# Nanobody mutations against a GST N-terminal domain-containing protein

The target is a GST N-terminal domain-containing protein from Cyanophyceae.

Target sequence: MQLYYSSTSPYSRKVLVFAYELEIIDSLELIQVHPFDDPIELRQNNPLGKVPTLILDNGEPLYDSPVIVNYLQILANKTAFSVEDFVSQNRLQALGDGIMDAALSLVLENRRTQEQRSPFWQQRWEESILRSLKDFEEKYINDAQQWHIGSIAMVCSLDYLLFRLPINDWTQKYPKSANWFQVMMERQSMKITDPRN

Starting nanobody, numbered sequentially along the chain: QVQLVETGGGSVQAGDSLTLSCAASERLVNIDYLGWYRQVPGKEREPVAALNVYTGNTNYADSVEGRFTISRDNAKNTMYLRMSSLKPEDTAVYYCAAIMNLDGILIIIYWGQGTQVTVSS

Predicted complex (target, then binder):
Amino acid sequence: MQLYYSSTSPYSRKVLVFAYELEIIDSLELIQVHPFDDPIELRQNNPLGKVPTLILDNGEPLYDSPVIVNYLQILANKTAFSVEDFVSQNRLQALGDGIMDAALSLVLENRRTQEQRSPFWQQRWEESILRSLKDFEEKYINDAQQWHIGSIAMVCSLDYLLFRLPINDWTQKYPKSANWFQVMMERQSMKITDPRN
Amino acid sequence: QVQLVETGGGSVQAGDSLTLSCAASERLVNIDYLGWYRQVPGKEREPVAALNVYTGNTNYADSVEGRFTISRDNAKNTMYLRMSSLKPEDTAVYYCAAIMNLDGILIIIYWGQGTQVTVSS
Repeated sequence: MQLYYSSTSPYSRKVLVFAYELEIIDSLELIQVHPFDDPIELRQNNPLGKVPTLILDNGEPLYDSPVIVNYLQILANKTAFSVEDFVSQNRLQALGDGIMDAALSLVLENRRTQEQRSPFWQQRWEESILRSLKDFEEKYINDAQQWHIGSIAMVCSLDYLLFRLPINDWTQKYPKSANWFQVMMERQSMKITDPRN
Repeated sequence: QVQLVETGGGSVQAGDSLTLSCAASERLVNIDYLGWYRQVPGKEREPVAALNVYTGNTNYADSVEGRFTISRDNAKNTMYLRMSSLKPEDTAVYYCAAIMNLDGILIIIYWGQGTQVTVSS
């Protein structure tokens, strides 16, 4: 199987960390998107033109990251969940992915000229991130104490905020999340996939 | 506004060496690659060399592999393209670029104004 990825994509990182923790990373041929690569091959396999994109052994493309993660769970025989585990883990993945989406939107908006920027949308995305960080700190951090796709999505999203939006440093405001984050970042899967390397 | 300014272009003979410089007016943020592109009149700009700002890894177009070297000096906010064994087909306007890789989409955030390199046979 081939995985198209970018070292700076938090969605790609989520898939890579998950594959590493499932001990199936060696079954993936990793294809890093580089400046000199012709993006035509990526677009031919994924009409959205985005990473991550998984190419199955039969040549069939699979995207986006939640679908890829679900496939990897099936491949690793990790499909048995209680209702409670399903809700807690998938809610946390949705929360982490939503933080990534808002952060990506802010990064793109910040590149626009002052006249083209929308203060309304910038504020909306910033407030969405802030509410999500508060909910994680106050309501869901206990659900993230074990390694699963929800905790992986959250740690990838929190590190992405530090990576792309360092002015919005959340670590001083949310001490439980900061302590949890420090522990999660010590995992080898997080070290290997760090975009700063 | 960030500006990229190329210097070091000029006319040389085939087989000569030339080093291009690209100075940024301020520190670059949210940039994943620094790059050099070139444009021959009547053709689209093509990539020449790229440098990953995090790892220092470099990539080169096949036509320049082994002859060109991209490097940087972070203290000066400057990158370089050392071109050796120049050929007439290297004649082009050379542009430096600051590049973000966002979800597999390469976005040129800043372009330089370009500097001419002319290689005579």

All structures and changes in binding here come from computation, not from experiment.

## Variant 1: T55->N and M100->L

The starting nanobody is the first baseline. Its T55, in CDR2, rests against target N197, while M100, in CDR3, lies on the target's helical residues V107 and R111.

With asparagine at 55 and leucine at 100, predicted affinity rises, and this variant becomes the baseline. N55 keeps the packing and adds a hydrogen bond to the backbone of target N197. L100 only grazes target V107 and R164, and binder D32 gains a hydrogen bond to target T8. The amide's new bond is a plausible cause, but neither mutation is tested alone.

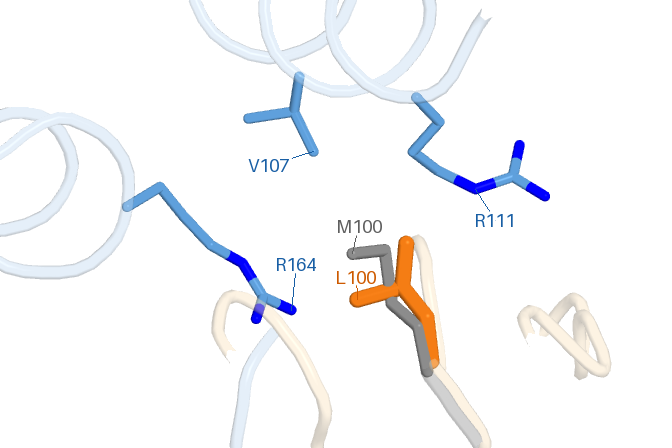
M100->L beside target V107, R111 and R164, with the old side chain gray, the new one orange and target residues blue. In every panel, a dashed line is a polar contact in that particular model; the text goes by what most predictions agree on, which may be fewer bonds.

## Variant 2: L100->R and I109->D

Two hydrophobic CDR3 residues become charged. L100 lightly touches target V107 and R164, and I109 lies against target R111.

Predicted binding is far weaker, so the baseline stays. The nanobody cannot be placed reliably, leaving no contacts to interpret. An arginine at 100 may be repelled by target R111 and R164, although the pair does not separate this from any effect of D109.

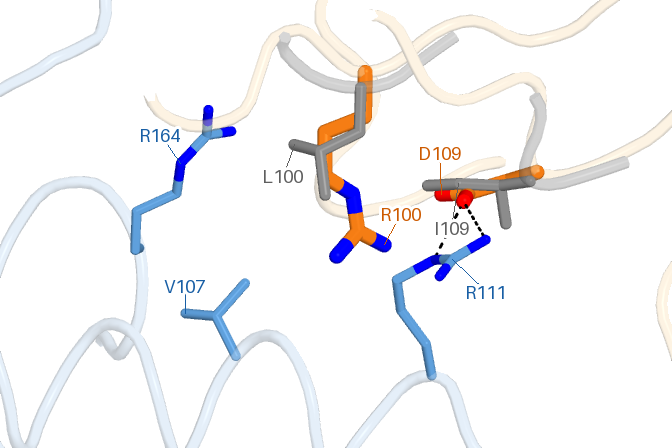
L100->R and I109->D, with target V107, R111 and R164.

## Variant 3: D32->L and Y33->F

Both mutations remove polar groups from CDR1. D32 forms a salt bridge with target R164 and a hydrogen bond with target T8, while Y33 sits against target P35.

The modelled interface deteriorates sharply, and both mutations are dropped. No dependable binding geometry emerges. Losing the charge that pairs with target R164 is a likely cost, though the missing tyrosine hydroxyl could also matter.

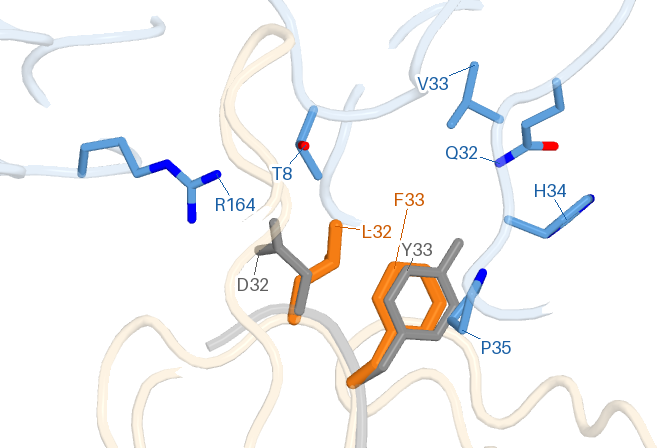
D32->L and Y33->F laid onto the baseline's pose, near target T8, P35 and R164.

## Variant 4: N59->G and I105->P

N59 in CDR2 contacts target F36, and I105 in CDR3 brushes target G49 and K50. Glycine removes a side chain, while proline restricts the backbone.

Predicted affinity is essentially unchanged, and the baseline stands. G59 has no stable contact, but P105 nestles against target P39, L42, G49 and K50. Other binder residues gain packing around target P35 and F36, while hydrogen bonds to target T8 and V33 disappear. Gains and losses may cancel.

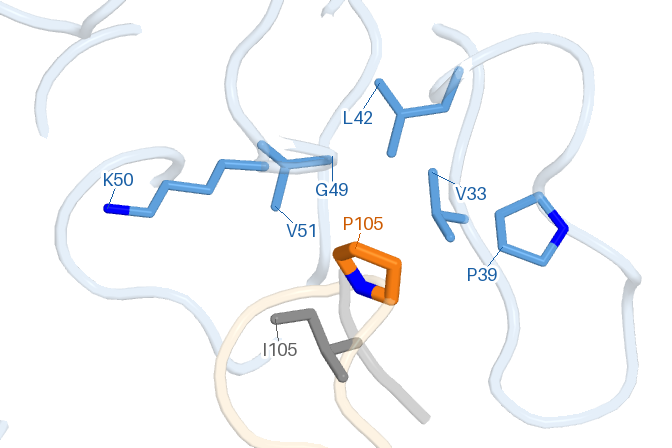
I105->P with target P39, L42, G49 and K50.

## Variant 5: A50->L

In CDR2, the small A50 touches P35 and F36 in a target loop. Leucine puts a larger hydrophobic group there.

Predicted binding stays about the same, so the mutation is not kept. L50 touches the same target residues; binder N101 gains a hydrogen bond to target S6, and binder D32 loses its bond to target T8. Extra bulk alone appears to add little.

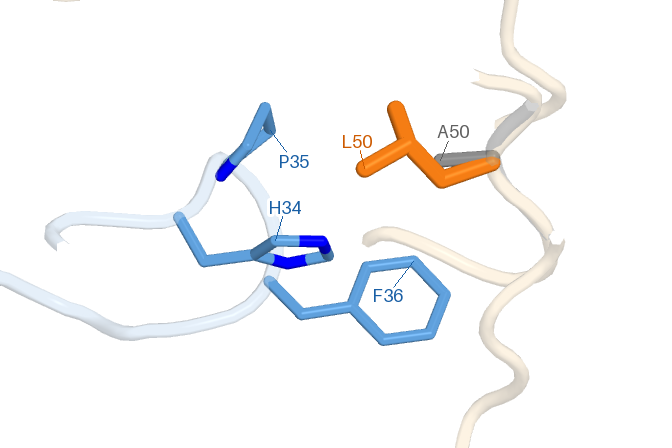
A50->L beside target H34, P35 and F36.

## Variant 6: N101->D

N101 in CDR3 hydrogen-bonds to the backbone of target V33 and, through its own backbone, to target T8. Aspartate has nearly the same shape but is negatively charged.

The modelled interface improves, and D101 joins the baseline. Its side chain bonds to target S6 instead of V33, and its backbone bonds to target T8 and R164. Binder Y33 gains a hydrogen bond to target Q32, while binder D32 loses its bond to target T8. A carboxylate, being a good acceptor, probably suits this hydroxyl-rich target loop.

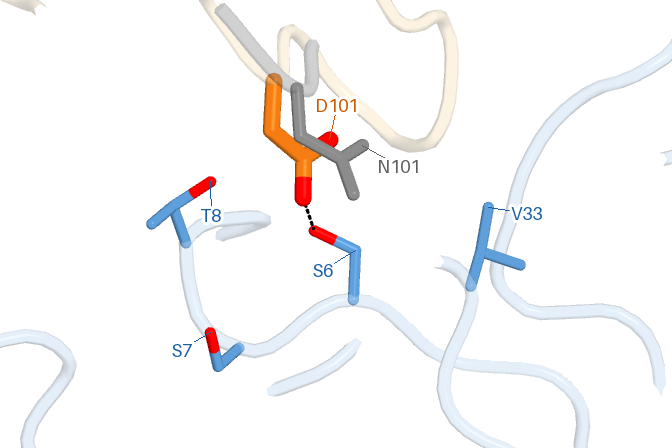
N101->D with target S6, S7, T8 and V33.

## Variant 7: Y33->Q and D101->E

Binder Y33 bonds to target Q32 and lies against H34 and P35; glutamine removes its ring. Binder D101, bonded to target S6, T8 and R164, grows by one methylene.

Predicted affinity falls, and neither mutation is retained. E101 preserves those hydrogen bonds, but Q33 keeps only the contact with target P35. Other binder residues lose contacts with target T8, S9 and P35. The missing ring may be responsible, or the longer acid may displace its neighbours.

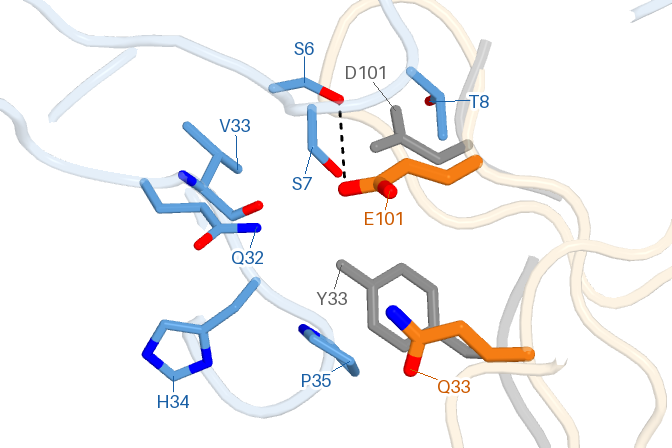
D101->E and Y33->Q near target S6, T8, Q32, H34 and P35.

## Variant 8: D103->S and I109->D

This pair moves a negative charge along CDR3. D103 hydrogen-bonds to target S9, touches target Y11 and L104, and pairs backbone to backbone with target V51. Binder I109 rests on target R111.

Predicted binding is stronger, and both mutations enter the baseline. D109 forms a salt bridge with target R111, which also gains contacts from binder N30 and L100. S103 retains only target Y11 in this model. Charge pairing is an attractive explanation, though the serine may contribute. Since D109 is tolerated here, suspicion for variant 2 shifts toward R100.

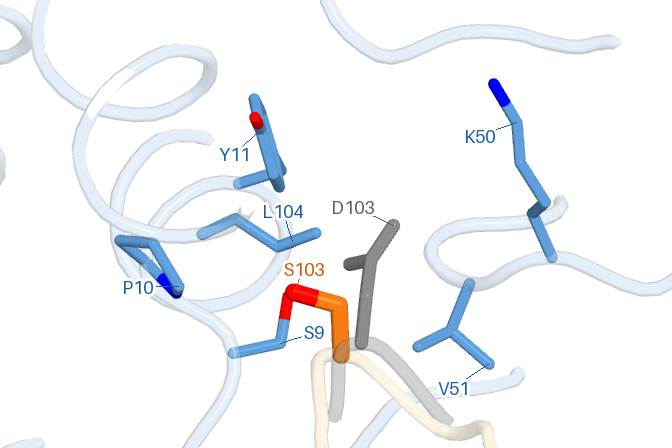
D103->S among target S9, Y11, V51 and L104.

## Variant 9: N55->L

Binder N55 lies against target N197 and hydrogen-bonds to its backbone. Leucine is similar in size but nonpolar.

The modelled interface deteriorates, so N55 stays. L55 keeps the packing without the hydrogen bond, and contacts around target T8, Y11 and V51 rearrange. The starting threonine also lacked this bond, which suggests that packing alone does not make full use of the position.

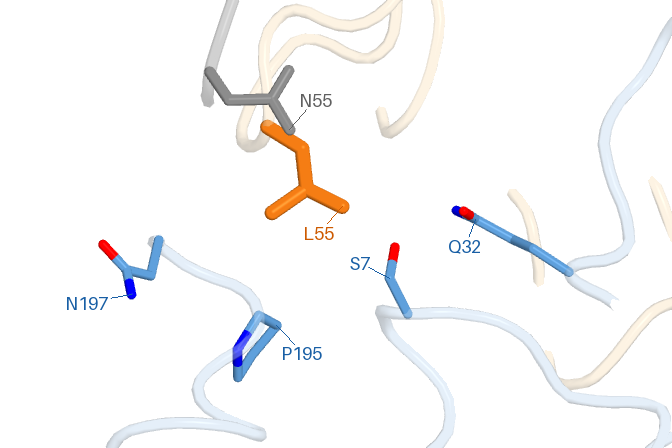
N55->L with target S7, Q32, P195 and N197.

## Variant 10: A50->I

Binder A50, still against target P35 and F36, now becomes isoleucine, which branches closer to the backbone than leucine does.

Predicted affinity rises, and I50 is carried forward. It reaches target H34 as well as P35 and F36. Around it, binder Y33 bonds to target Q32, binder N59 bonds to target H34, and framework A61 meets target F36. Leucine made no difference on an earlier baseline, so shape probably matters more than volume.

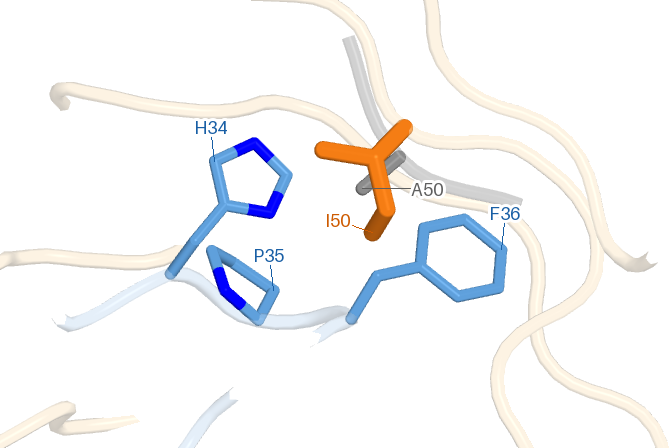
A50->I beside target H34, P35 and F36.

## Variant 11: G104->S

G104 in CDR3 hydrogen-bonds through its backbone to target S6. Serine adds a small polar side chain.

The result is weaker predicted binding, and the baseline keeps glycine. S104 touches target V33 and V51 and bonds to the backbones of target G49 and V51. However, binder I50, A61 and D101 lose contacts with target P35, F36 and T8, respectively. Accommodating a side chain may shift the loop, costing more elsewhere than it gains locally.

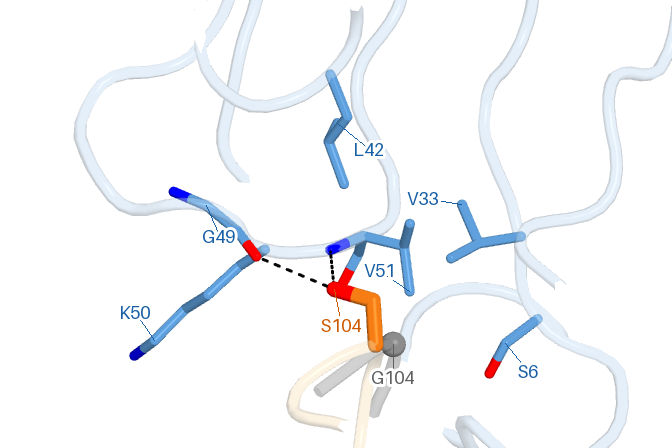
G104->S among target S6, V33, G49 and V51.

## Variant 12: D32->E

Binder D32 touches target T8 and forms a salt bridge with target R164. Glutamate carries the same charge on a longer arm.

Predicted affinity falls, and D32 remains. E32 keeps both interactions, so its own contacts do not explain the result. Elsewhere some packing is gained, but binder Y33, S103 and Y110 lose contacts with target Q32, Y11 and R111, respectively. The added length may nudge the nanobody out of register.

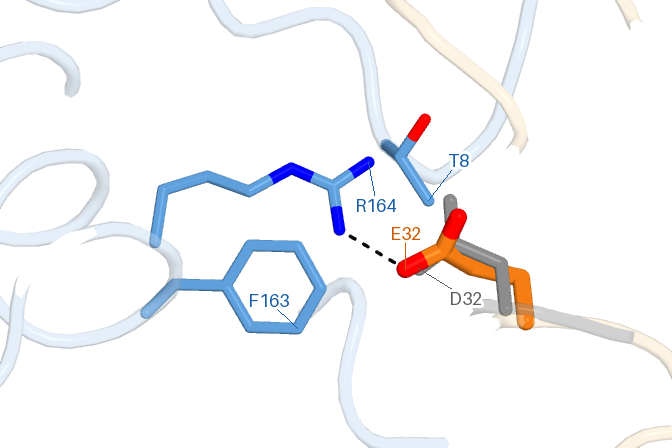
D32->E with target T8, F163 and R164.

## Variant 13: N55->D and N59->T

In CDR2, N55 bonds to the backbone of target N197. Binder N59 bonds to target H34 and lies against both H34 and F36.

Predicted affinity holds roughly level, leaving the baseline in place. D55 only skims target N197, and T59 keeps the packing without the hydrogen bond. Further hydrogen bonds disappear, while binder L100 gains packing with target V107. The contacts do not explain this tolerance, and they caution against treating the bond from N55 as essential.

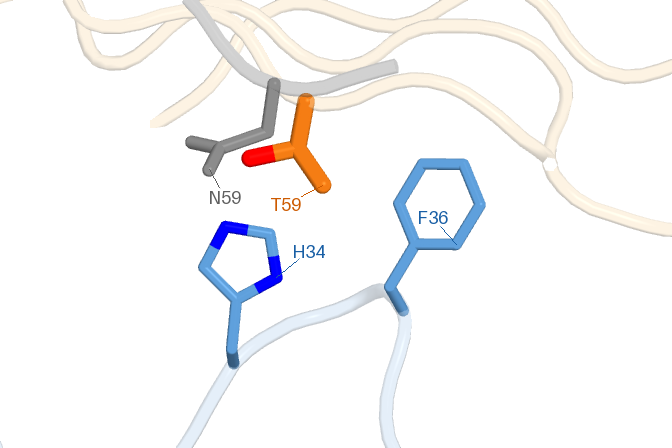
N59->T beside target H34 and F36.

## Variant 14: N30->M and N59->W

N30 in CDR1 bonds to the backbone of target R164 and, through its own backbone, to target R111. Binder N59 engages target H34 and F36. Both become larger and more hydrophobic.

Predicted affinity falls steeply, and the pair is discarded. M30 touches target V107 and R164 but loses the bond to R164. W59 contacts only target F36, and binder Y33 loses target Q32 and H34. Smaller residues at 59 were tolerated in other pairs, so tryptophan may crowd this loop, but M30 could equally be responsible.

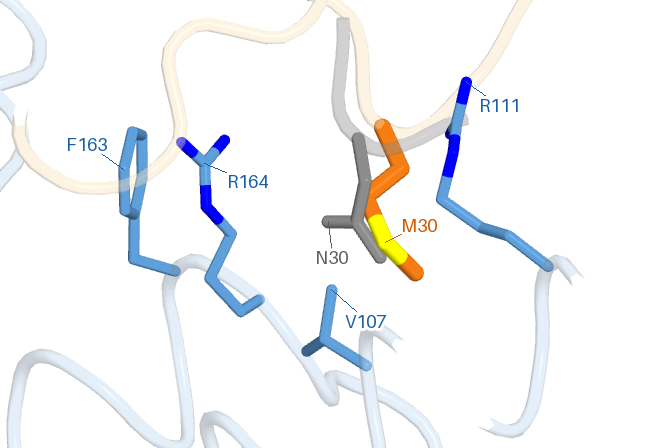
N30->M with target V107, R111, F163 and R164.

## Variant 15: D32->Q and L102->I

Binder D32, the charged partner of target R164, becomes a neutral amide. Binder L102, seated on the helical patch of target L104, V107 and L108, changes its branching.

Predicted binding is much weaker, and the baseline is unchanged. Q32 still touches target T8 but forms no salt bridge, while I102 reaches the same patch as before. Binder Y33, S103 and Y110 also lose contacts. The missing charge pair is the likelier cause, although a poorer isoleucine fit cannot be excluded.

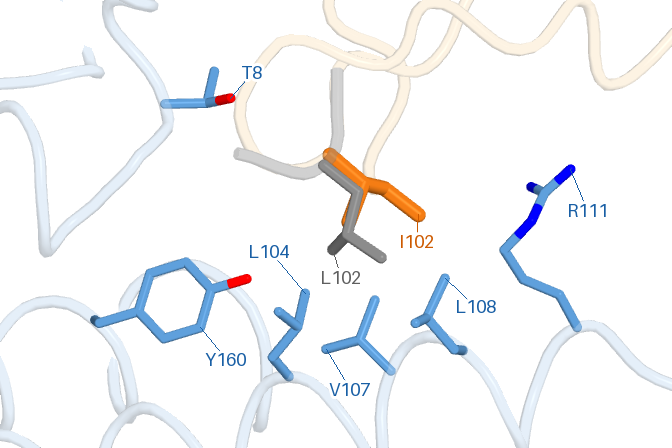
L102->I among target L104, V107, L108 and Y160.

## Variant 16: D32->T

Here binder D32, which contacts target T8 and R164, is replaced on its own by a short, uncharged residue.

The modelled interface deteriorates, so aspartate is kept. T32 makes only glancing contact with either target residue, and the salt bridge is gone. Together with the glutamate result, this suggests that position 32 needs both negative charge and short reach.

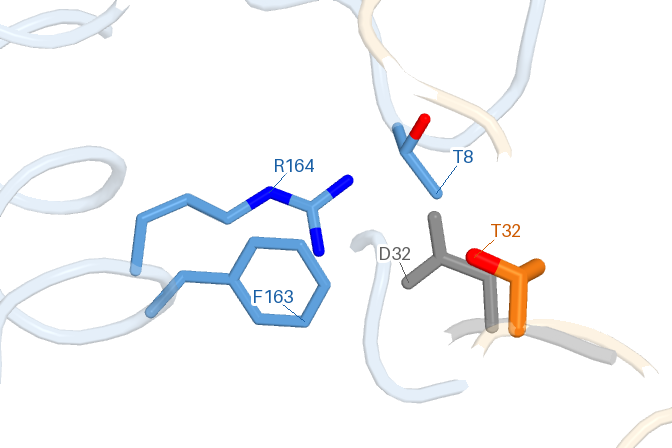
D32->T with target T8, F163 and R164.

## The final design

The best design is variant 10, which carries A50->I, T55->N, M100->L, N101->D, D103->S and I109->D. Its predicted binding is far stronger than that of the starting nanobody, and its interface is modelled with confidence.

Final sequence: QVQLVETGGGSVQAGDSLTLSCAASERLVNIDYLGWYRQVPGKEREPVAILNVYNGNTNYADSVEGRFTISRDNAKNTMYLRMSSLKPEDTAVYYCAAILDLSGILIIDYWGQGTQVTVSS

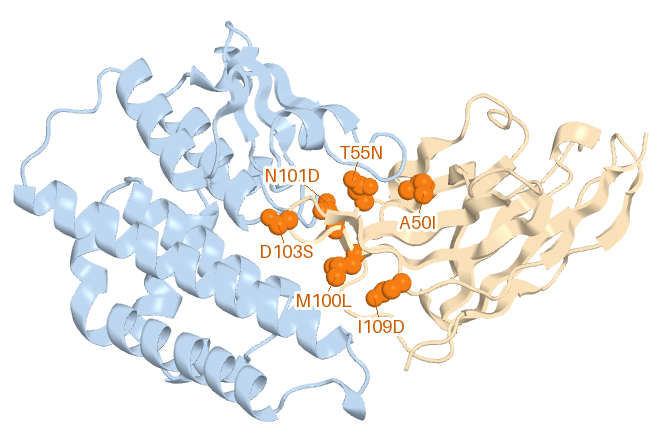
The whole final complex, with the target pale blue, the binder pale orange and side chains that differ from the start as orange spheres.

## What this target wants from a binder

The predictions favor short acidic side chains at binder positions 32 and 101. D32 pairs with target R164, and D101 bonds to target S6 and T8; single mutations support both choices. Binder D109 pairs with target R111, although its benefit is seen only together with S103, which in the final model touches target Y11 and bonds to target S9 and V51.

Hydrophobic packing is favored around target H34, P35 and F36, where binder I50 works alongside the ring of Y33 and L106. Binder L102 covers the target's L104, V107 and L108 patch. Modest polar residues suit binder positions 30, 55 and 59, with some latitude at the last two, and glycine is preferred to serine at binder position 104.

The predictions argue against lengthening or neutralizing binder D32 and against leucine at 55. Less certainly, because the evidence comes from paired mutations, they disfavor a positive charge at 100 near the target's arginines, loss of the ring at 33, a longer acid at 101, and bulky hydrophobic residues at 30 and 59.